# Fitting a helical minibinder to TsaE

An arginine near the start of the target chain offers a positive charge beside a stretch of mostly uncharged strand residues. The target is the tRNA threonylcarbamoyladenosine biosynthesis protein TsaE from the Patescibacteria group, and the binder has 76 residues. Every structure and binding outcome here is computed, with nothing measured experimentally.

Target sequence: MRYESHNEEETKKIAADFVRDLQGGEVVFLSGELGSGKTTFVRGIAEALGFHEPVRSPSFTIVNRYPVENVNIKQILHVDFYRIDDASEIPPLALEEEIGQPDTVTCIEWPEKAPSGMFVATHQIICHGGDPYVFTITSLLPQREGFPRLL

Starting binder: MLEIIKELIEIIELEMEELLEKTKAIREFLYENFGPNNKIVQKIIGDIIDDFQKKFIFLDKILLKLEKLEKEEEKQ

Structure prediction before any mutation:
Amino acid sequence: MRYESHNEEETKKIAADFVRDLQGGEVVFLSGELGSGKTTFVRGIAEALGFHEPVRSPSFTIVNRYPVENVNIKQILHVDFYRIDDASEIPPLALEEEIGQPDTVTCIEWPEKAPSGMFVATHQIICHGGDPYVFTITSLLPQREGFPRLL
Amino acid sequence: MLEIIKELIEIIELEMEELLEKTKAIREFLYENFGPNNKIVQKIIGDIIDDFQKKFIFLDKILLKLEKLEKEEEKQ
Repeated sequence: MRYESHNEEETKKIAADFVRDLQGGEVVFLSGELGSGKTTFVRGIAEALGFHEPVRSPSFTIVNRYPVENVNIKQILHVDFYRIDDASEIPPLALEEEIGQPDTVTCIEWPEKAPSGMFVATHQIICHGGDPYVFTITSLLPQREGFPRLL
Repeated sequence: MLEIIKELIEIIELEMEELLEKTKAIREFLYENFGPNNKIVQKIIGDIIDDFQKKFIFLDKILLKLEKLEKEEEKQ
């Protein structure tokens, strides 16, 4: 589903609506060029979950952890692979041990830097940038019972 | 010209919807039959989702370009 945003407050509203569907354990991939609104979207997610301290891209530290005040979600893992030059740098970080935990929502910026198949996304957010900014949000979670045996 | 652009937009939108639904169906089929905690299955599903994301991002970019062209044609 596509959303237009004319400013940071509109982006945060889109993120707050997205948060309503989160139950814990989600792995959210954020794709887009530098300056396309990825970190602003993560800030919106964090604020909607009750984290009100500054949210900045963890490109230097690779991972930031935000404690949150939600019934089922106790933290956000904010991951940014921007500074990764070789996919072989990621497995030694052992991030797969934390990602996908039921009390954790994980947001990964630059997920294409990771080795293929290393992480299983539940949602994709395509940050197009522009004026207005455009975000395409897709859930990979099942929406109806009885998945197609028609395959 | 405008009719052709609208038709291409509809074709791309359909392709994106089919790609998404097939990806979700394969994911659920594998989890249903092998369980969500099978590490080999998790890797396979991760690979499938990575392939989906590359294709979906490409189509979504094409769609935005076609929508810009549609707006330009409407102003003529």

The binder's second helix runs from the target loop at S116 and G117, across the strands, to that arginine, R2. Its first helix meets target T138, L140 and P142. Each step makes replacements in the baseline, meaning the best binder so far.

## 1. L64Y

Binder L64, on the second helix, rests against target R2, H128 and V134. With tyrosine, predicted binding is weaker. The complex cannot be modelled reliably, so contacts offer no explanation.

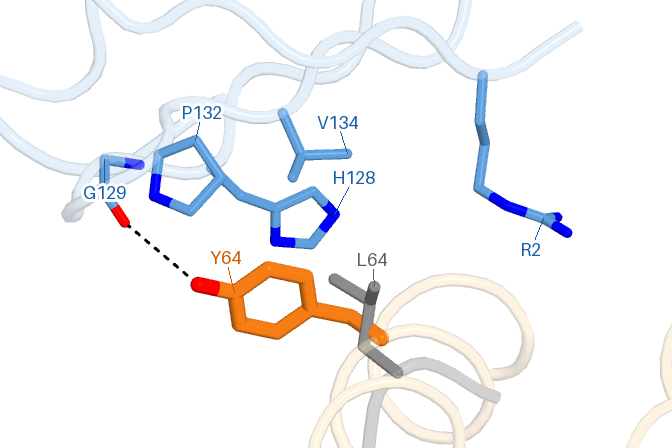
L64Y near target R2, H128 and V134, with the old side chain gray, the new one orange and target residues blue. The close-ups each come from a single predicted structure, whose polar contacts are dashed; the discussion ignores those that don't recur across predictions.

## 2. R27N+L64Y

The same tyrosine is paired with a replacement of first-helix R27, which grazes target L140, L141 and P142. Predicted binding is again weaker. N27 hydrogen-bonds to the target's L140 backbone, while Y64 meets target H128 and V134 but misses R2. Neither change is clearly responsible.

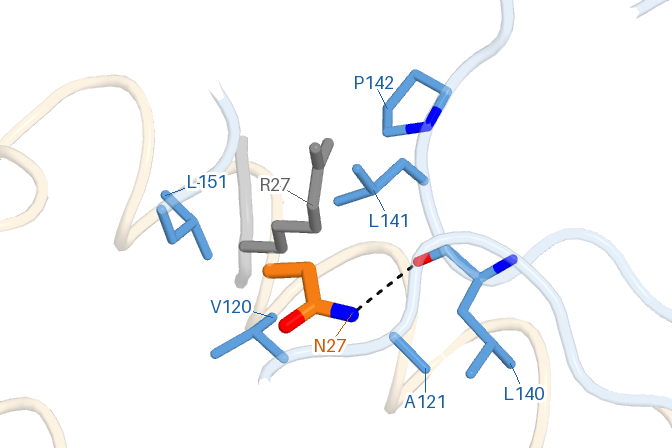
R27N beside target L140, L141 and P142.

## 3. E28H+D50P+L63R

Binder E28 touches target P142, D50 hydrogen-bonds to the target's G117 backbone, and L63 leans on target R2. Predicted binding becomes far weaker, with no dependable placement. Proline may distort the second helix, though its effect is not isolated.

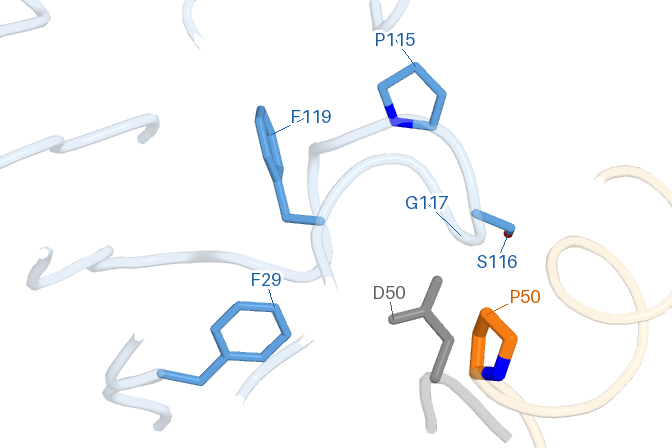
D50P near target S116, G117 and F119.

## 4. D47M+Q53M+L64Y

Binder D47 hydrogen-bonds to target S116 and G117, Q53 lies against target F29 and Q124, and L64 meets target R2, H128 and V134. Predicted binding is stronger, and all three replacements enter the baseline.

M53 adds target A121 to its contacts, M47 only brushes the loop, and Y64 sits on target H128 and V134. Binder F56 also gains target T138. Methionine plausibly suits the nonpolar patch at target F29, but the gain belongs to the combination, which includes a tyrosine that hurt alone.

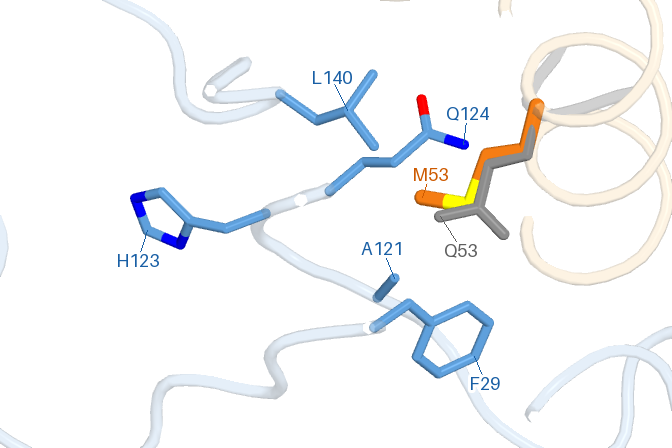
Q53M among target F29, A121 and Q124.

## 5. D60I

Binder D60, on the second helix, forms a salt bridge with target R2, hydrogen-bonds to target H128 and T136, and touches target I126. Isoleucine makes predicted binding far weaker. No reliable arrangement emerges, probably because a hydrocarbon side chain cannot satisfy those polar partners.

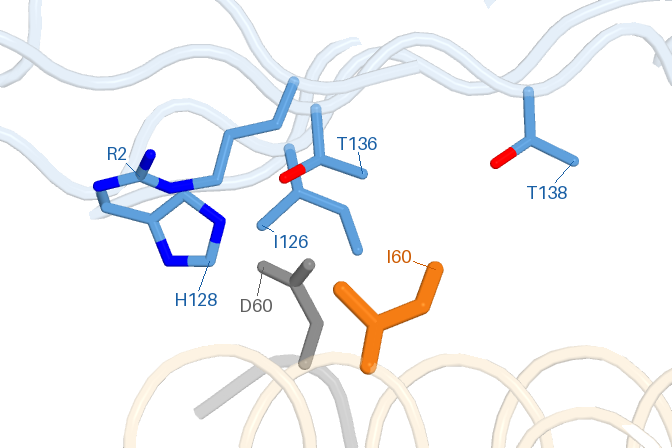
D60I facing target R2, H128 and T136.

## 6. E28F+M53T+L63Q

Binder E28 now pairs with target R144, M53 covers the target's F29 patch, and L63 touches target R2. Predicted binding is about the same, so the baseline stays. F28 finds target F147 and L150, while T53 and Q63 hydrogen-bond to target Q124 and R2, respectively. Gains may offset losses.

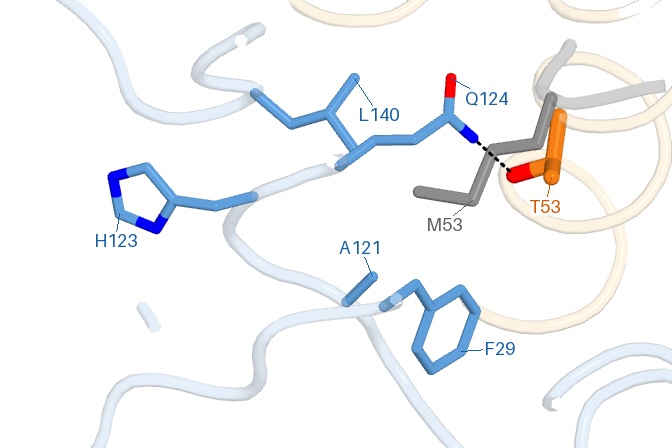
M53T beside target F29, A121 and Q124.

## 7. K24R

On the first helix, binder K24 rests on target L140. Arginine gives stronger predicted binding and is carried forward. It keeps that contact, reaches target Q143, and hydrogen-bonds to the backbone of target S139 and L141. Its broad guanidinium group likely bridges backbone carbonyls better than lysine's amine can.

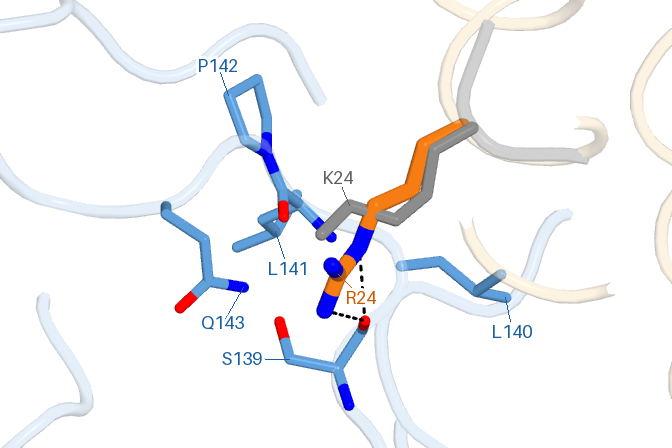
K24R along target S139, L140, L141 and Q143.

## 8. G46L+F56T+I57M

Binder G46 skims target G117, F119 and V120, while F56 and I57 contact target T138 and I126, respectively. The result is far weaker predicted binding, without a trustworthy pose. Crowding at the loop or loss of the aromatic ring could contribute.

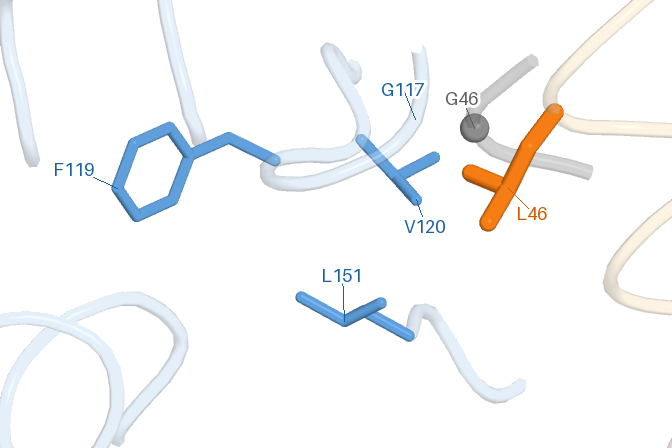
G46L near target G117, F119 and V120.

## 9. F52S+I57V+E67D

Binder F52 lies on target L140, I57 touches target I126, and E67 forms a salt bridge with target R2. Together these replacements leave predicted binding far weaker. V57 keeps its partner, but S52 has no lasting contact, and D67 loses the bridge and sits near target E4. Lost packing and repulsion between acids are both plausible causes.

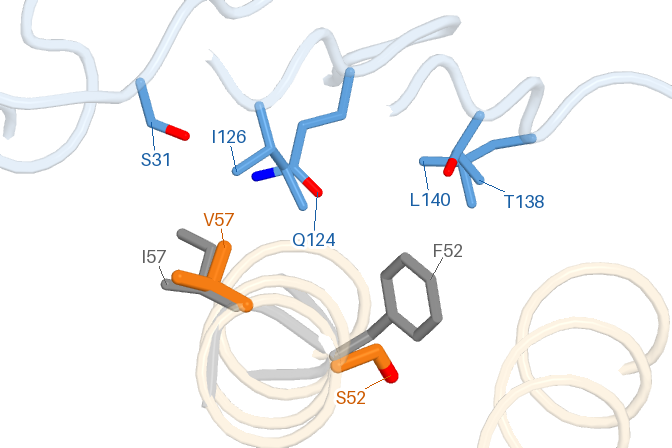
I57V and F52S with target I126 and L140.

## 10. M47Q

Binder M47 makes only glancing contact with target S116 and G117. Predicted binding is essentially unchanged with glutamine, and methionine stays. Q47 settles against target S116 while binder K43 loses target G117, perhaps an even trade.

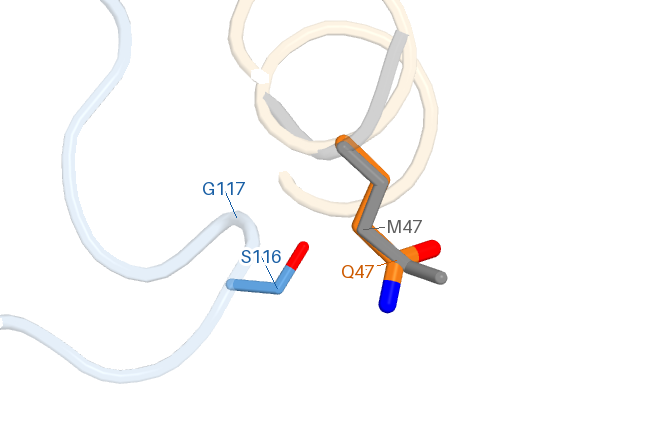
M47Q beside target S116 and G117.

## 11. G46K+D60L

Binder G46 lies by the target's G117 loop, and D60 links target R2, H128 and T136. Predicted binding is far weaker, and the binder's placement is uncertain. Losing the aspartate's polar bonds could suffice, so lysine's share is unknown.

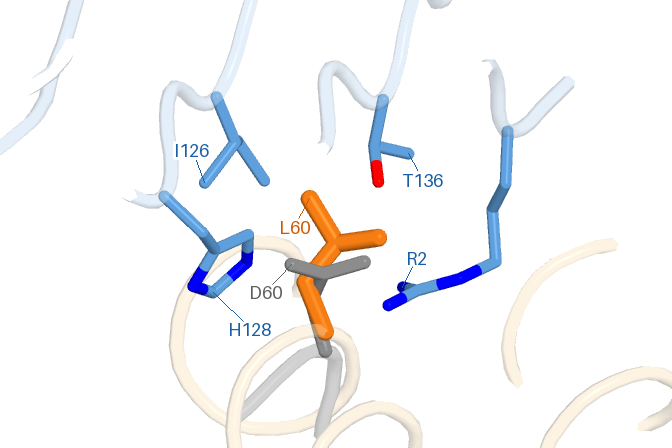
D60L, laid onto the earlier design's pose, with target R2, H128 and T136.

## 12. M47L+I57S+D60L

Here the same aspartate is replaced along with binder M47, at the edge of the target's S116 loop, and I57, against target I126. Far weaker predicted binding follows, with no credible pose. The missing carboxylate is again a likely contributor.

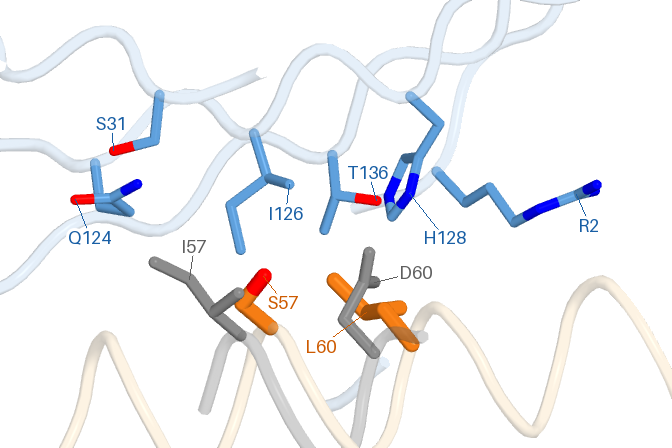
D60L and I57S near target R2, I126 and H128.

## 13. I45V+I57E

Binder I45 hardly reaches target V120, and I57 presses on target I126. The pair makes predicted binding stronger and joins the baseline.

V45 remains peripheral. E57 keeps target I126 and adds a hydrogen bond to target S31, while the backbone of binder M53 bonds to target Q124. Glutamate may fit because its carbon stem packs while its tip reaches a hydroxyl, although it is not tested alone.

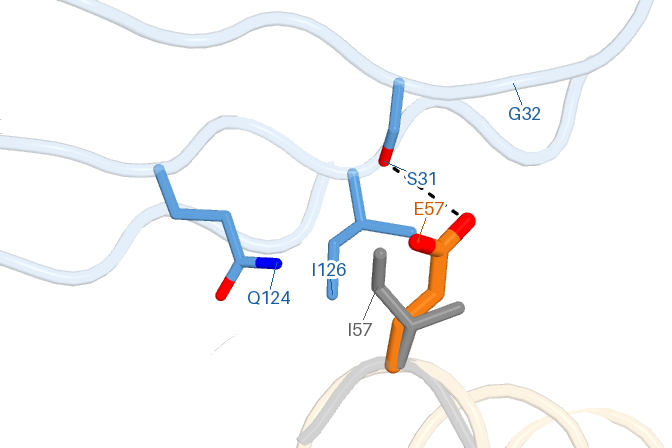
I57E beside target S31 and I126.

## 14. L14N+R27I+Q42R

Binder L14 has no persistent target contact, R27 now hydrogen-bonds to the target's L150 backbone, and Q42 grazes target G117 and V120. Predicted binding comes out weaker. The new side chains make little or no contact, and binder T23 and R24 stop packing against target L140, suggesting a less settled first helix.

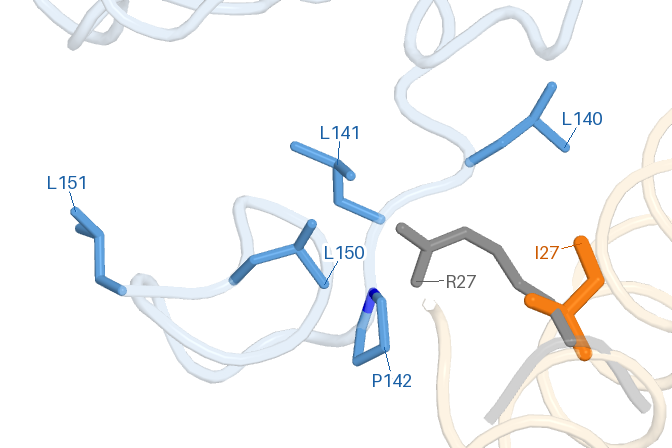
R27I near target L140 and L150.

## 15. F52H+F56V

The binder's F52 and F56 rings cover target L140 and T138, respectively. Replacing both makes predicted binding far weaker. H52 and V56 only skim the surface, so a more polar ring and a shorter side chain probably cannot supply the same packing.

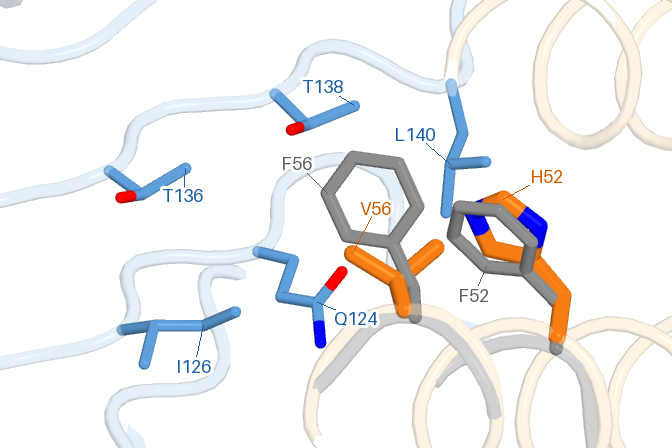
F56V and F52H with target Q124, T138 and L140.

## 16. D60L

Binder D60, bonded to target R2, H128 and T136, now becomes leucine with nothing else altered. Predicted binding is far weaker, and no convincing complex forms in the prediction. Leucine roughly shares aspartate's shape, which points to charge and hydrogen bonding as the missing features.

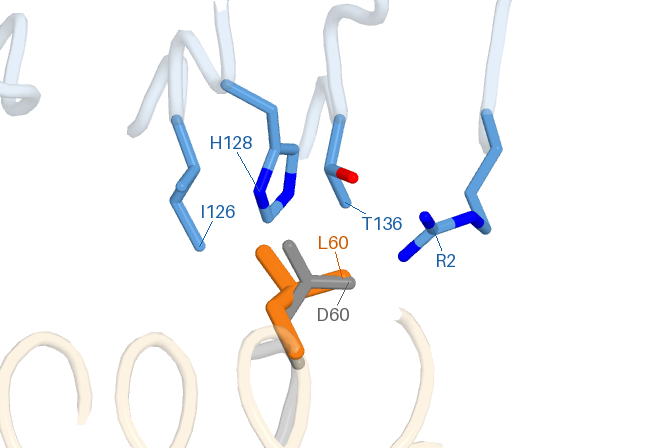
D60L, overlaid on the earlier design's pose, near target R2, H128 and T136.

## 17. F56Y+D60I+K61I

Binder F56 contacts target T138, D60 holds its polar network, and K61 brushes target H128. This variant shows far weaker predicted binding. Y56 retains its partner, but I60 merely touches target T136. Binder E57 loses target S31 and binder K71 loses its salt bridge to target E4, suggesting that the disruption spreads along the helix.

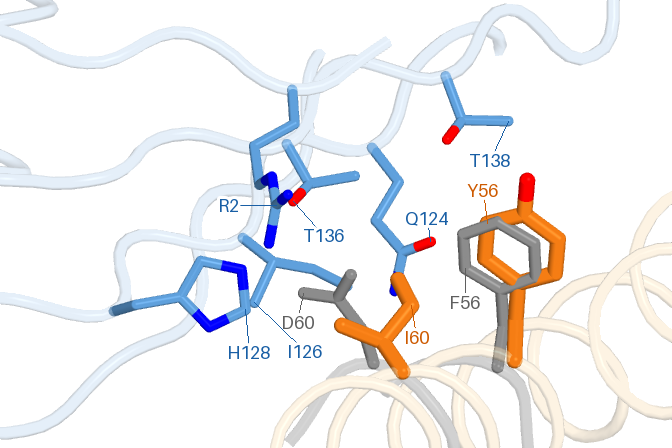
D60I and F56Y with target R2, T136 and T138.

## 18. M53A

Binder M53 nestles against target F29, A121 and Q124. Trimming it to alanine leaves predicted binding about level, and methionine is retained. The backbone bond to target Q124 survives, while binder I49 gains target A121 and M47 gains target G117. These neighbours may compensate, making methionine's packing dispensable.

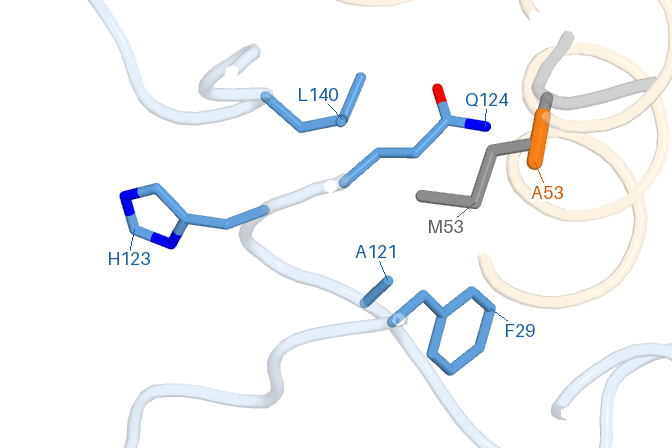
M53A among target F29, A121 and Q124.

## 19. R27W+G46H

Binder R27 bonds to the target's L150 backbone, and G46 scarcely meets the target's G117 loop. Predicted binding turns out weaker. W27 spreads over target L140, L141, P142, F147 and L151, and H46 hydrogen-bonds to the target's G117 backbone. However, binder T23 and R24 lose target L140, and K43 loses target G117. The bulky newcomers may displace more useful contacts than they add.

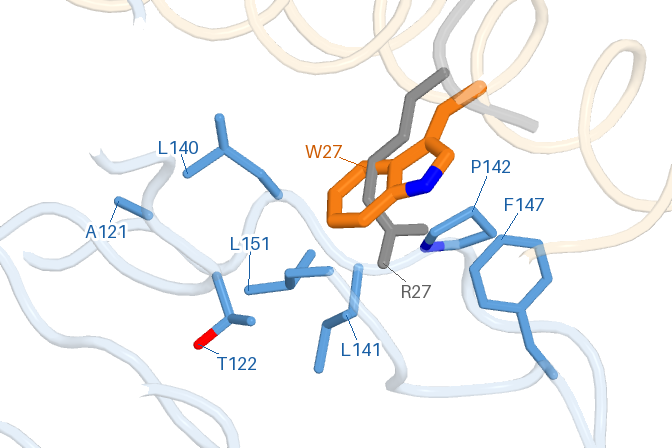
R27W against target L140, P142, F147 and L151.

## What this target wants

The best design is the baseline from step 13, carrying K24R+I45V+D47M+Q53M+I57E+L64Y. Its predicted binding is far stronger than the starting binder's, and its interface is modelled with confidence.

Final binder: MLEIIKELIEIIELEMEELLEKTRAIREFLYENFGPNNKIVQKIVGMIIDDFMKKFEFLDKILYKLEKLEKEEEKQ

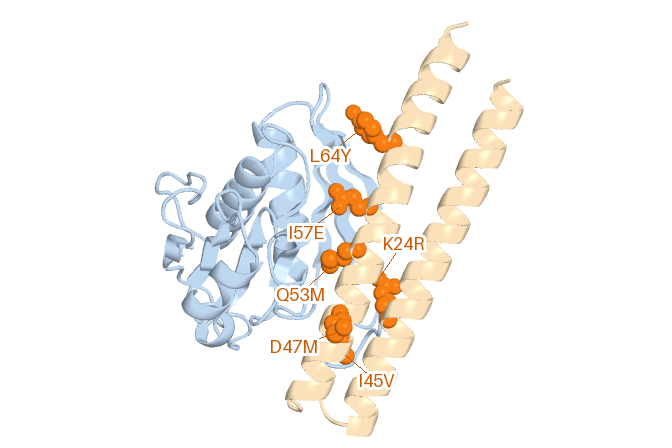
The final complex, with the target pale blue, the binder pale orange and side chains that differ from the start as orange spheres.

Most clearly, the predictions favor aspartate at binder position 60, facing target R2, H128 and T136, and arginine at 24, reaching the target backbone around S139. Single replacements support both choices.

Evidence from combined replacements favors phenylalanines at binder 52 and 56 over target L140 and T138, glutamate at 57 near target S31, glutamate at 67 near target R2, and arginine at 27. Binder positions 47 and 53 tolerate varied side chains, while the value of tyrosine at 64 is unresolved.

The predictions argue against hydrophobic replacements for binder D60. Less certainly, they discourage proline at 50, large side chains at 46, and removing the phenyl rings at 52 and 56. Added contact alone is a poor guide, since the favored designs preserve this polar anchor and the packing beside it.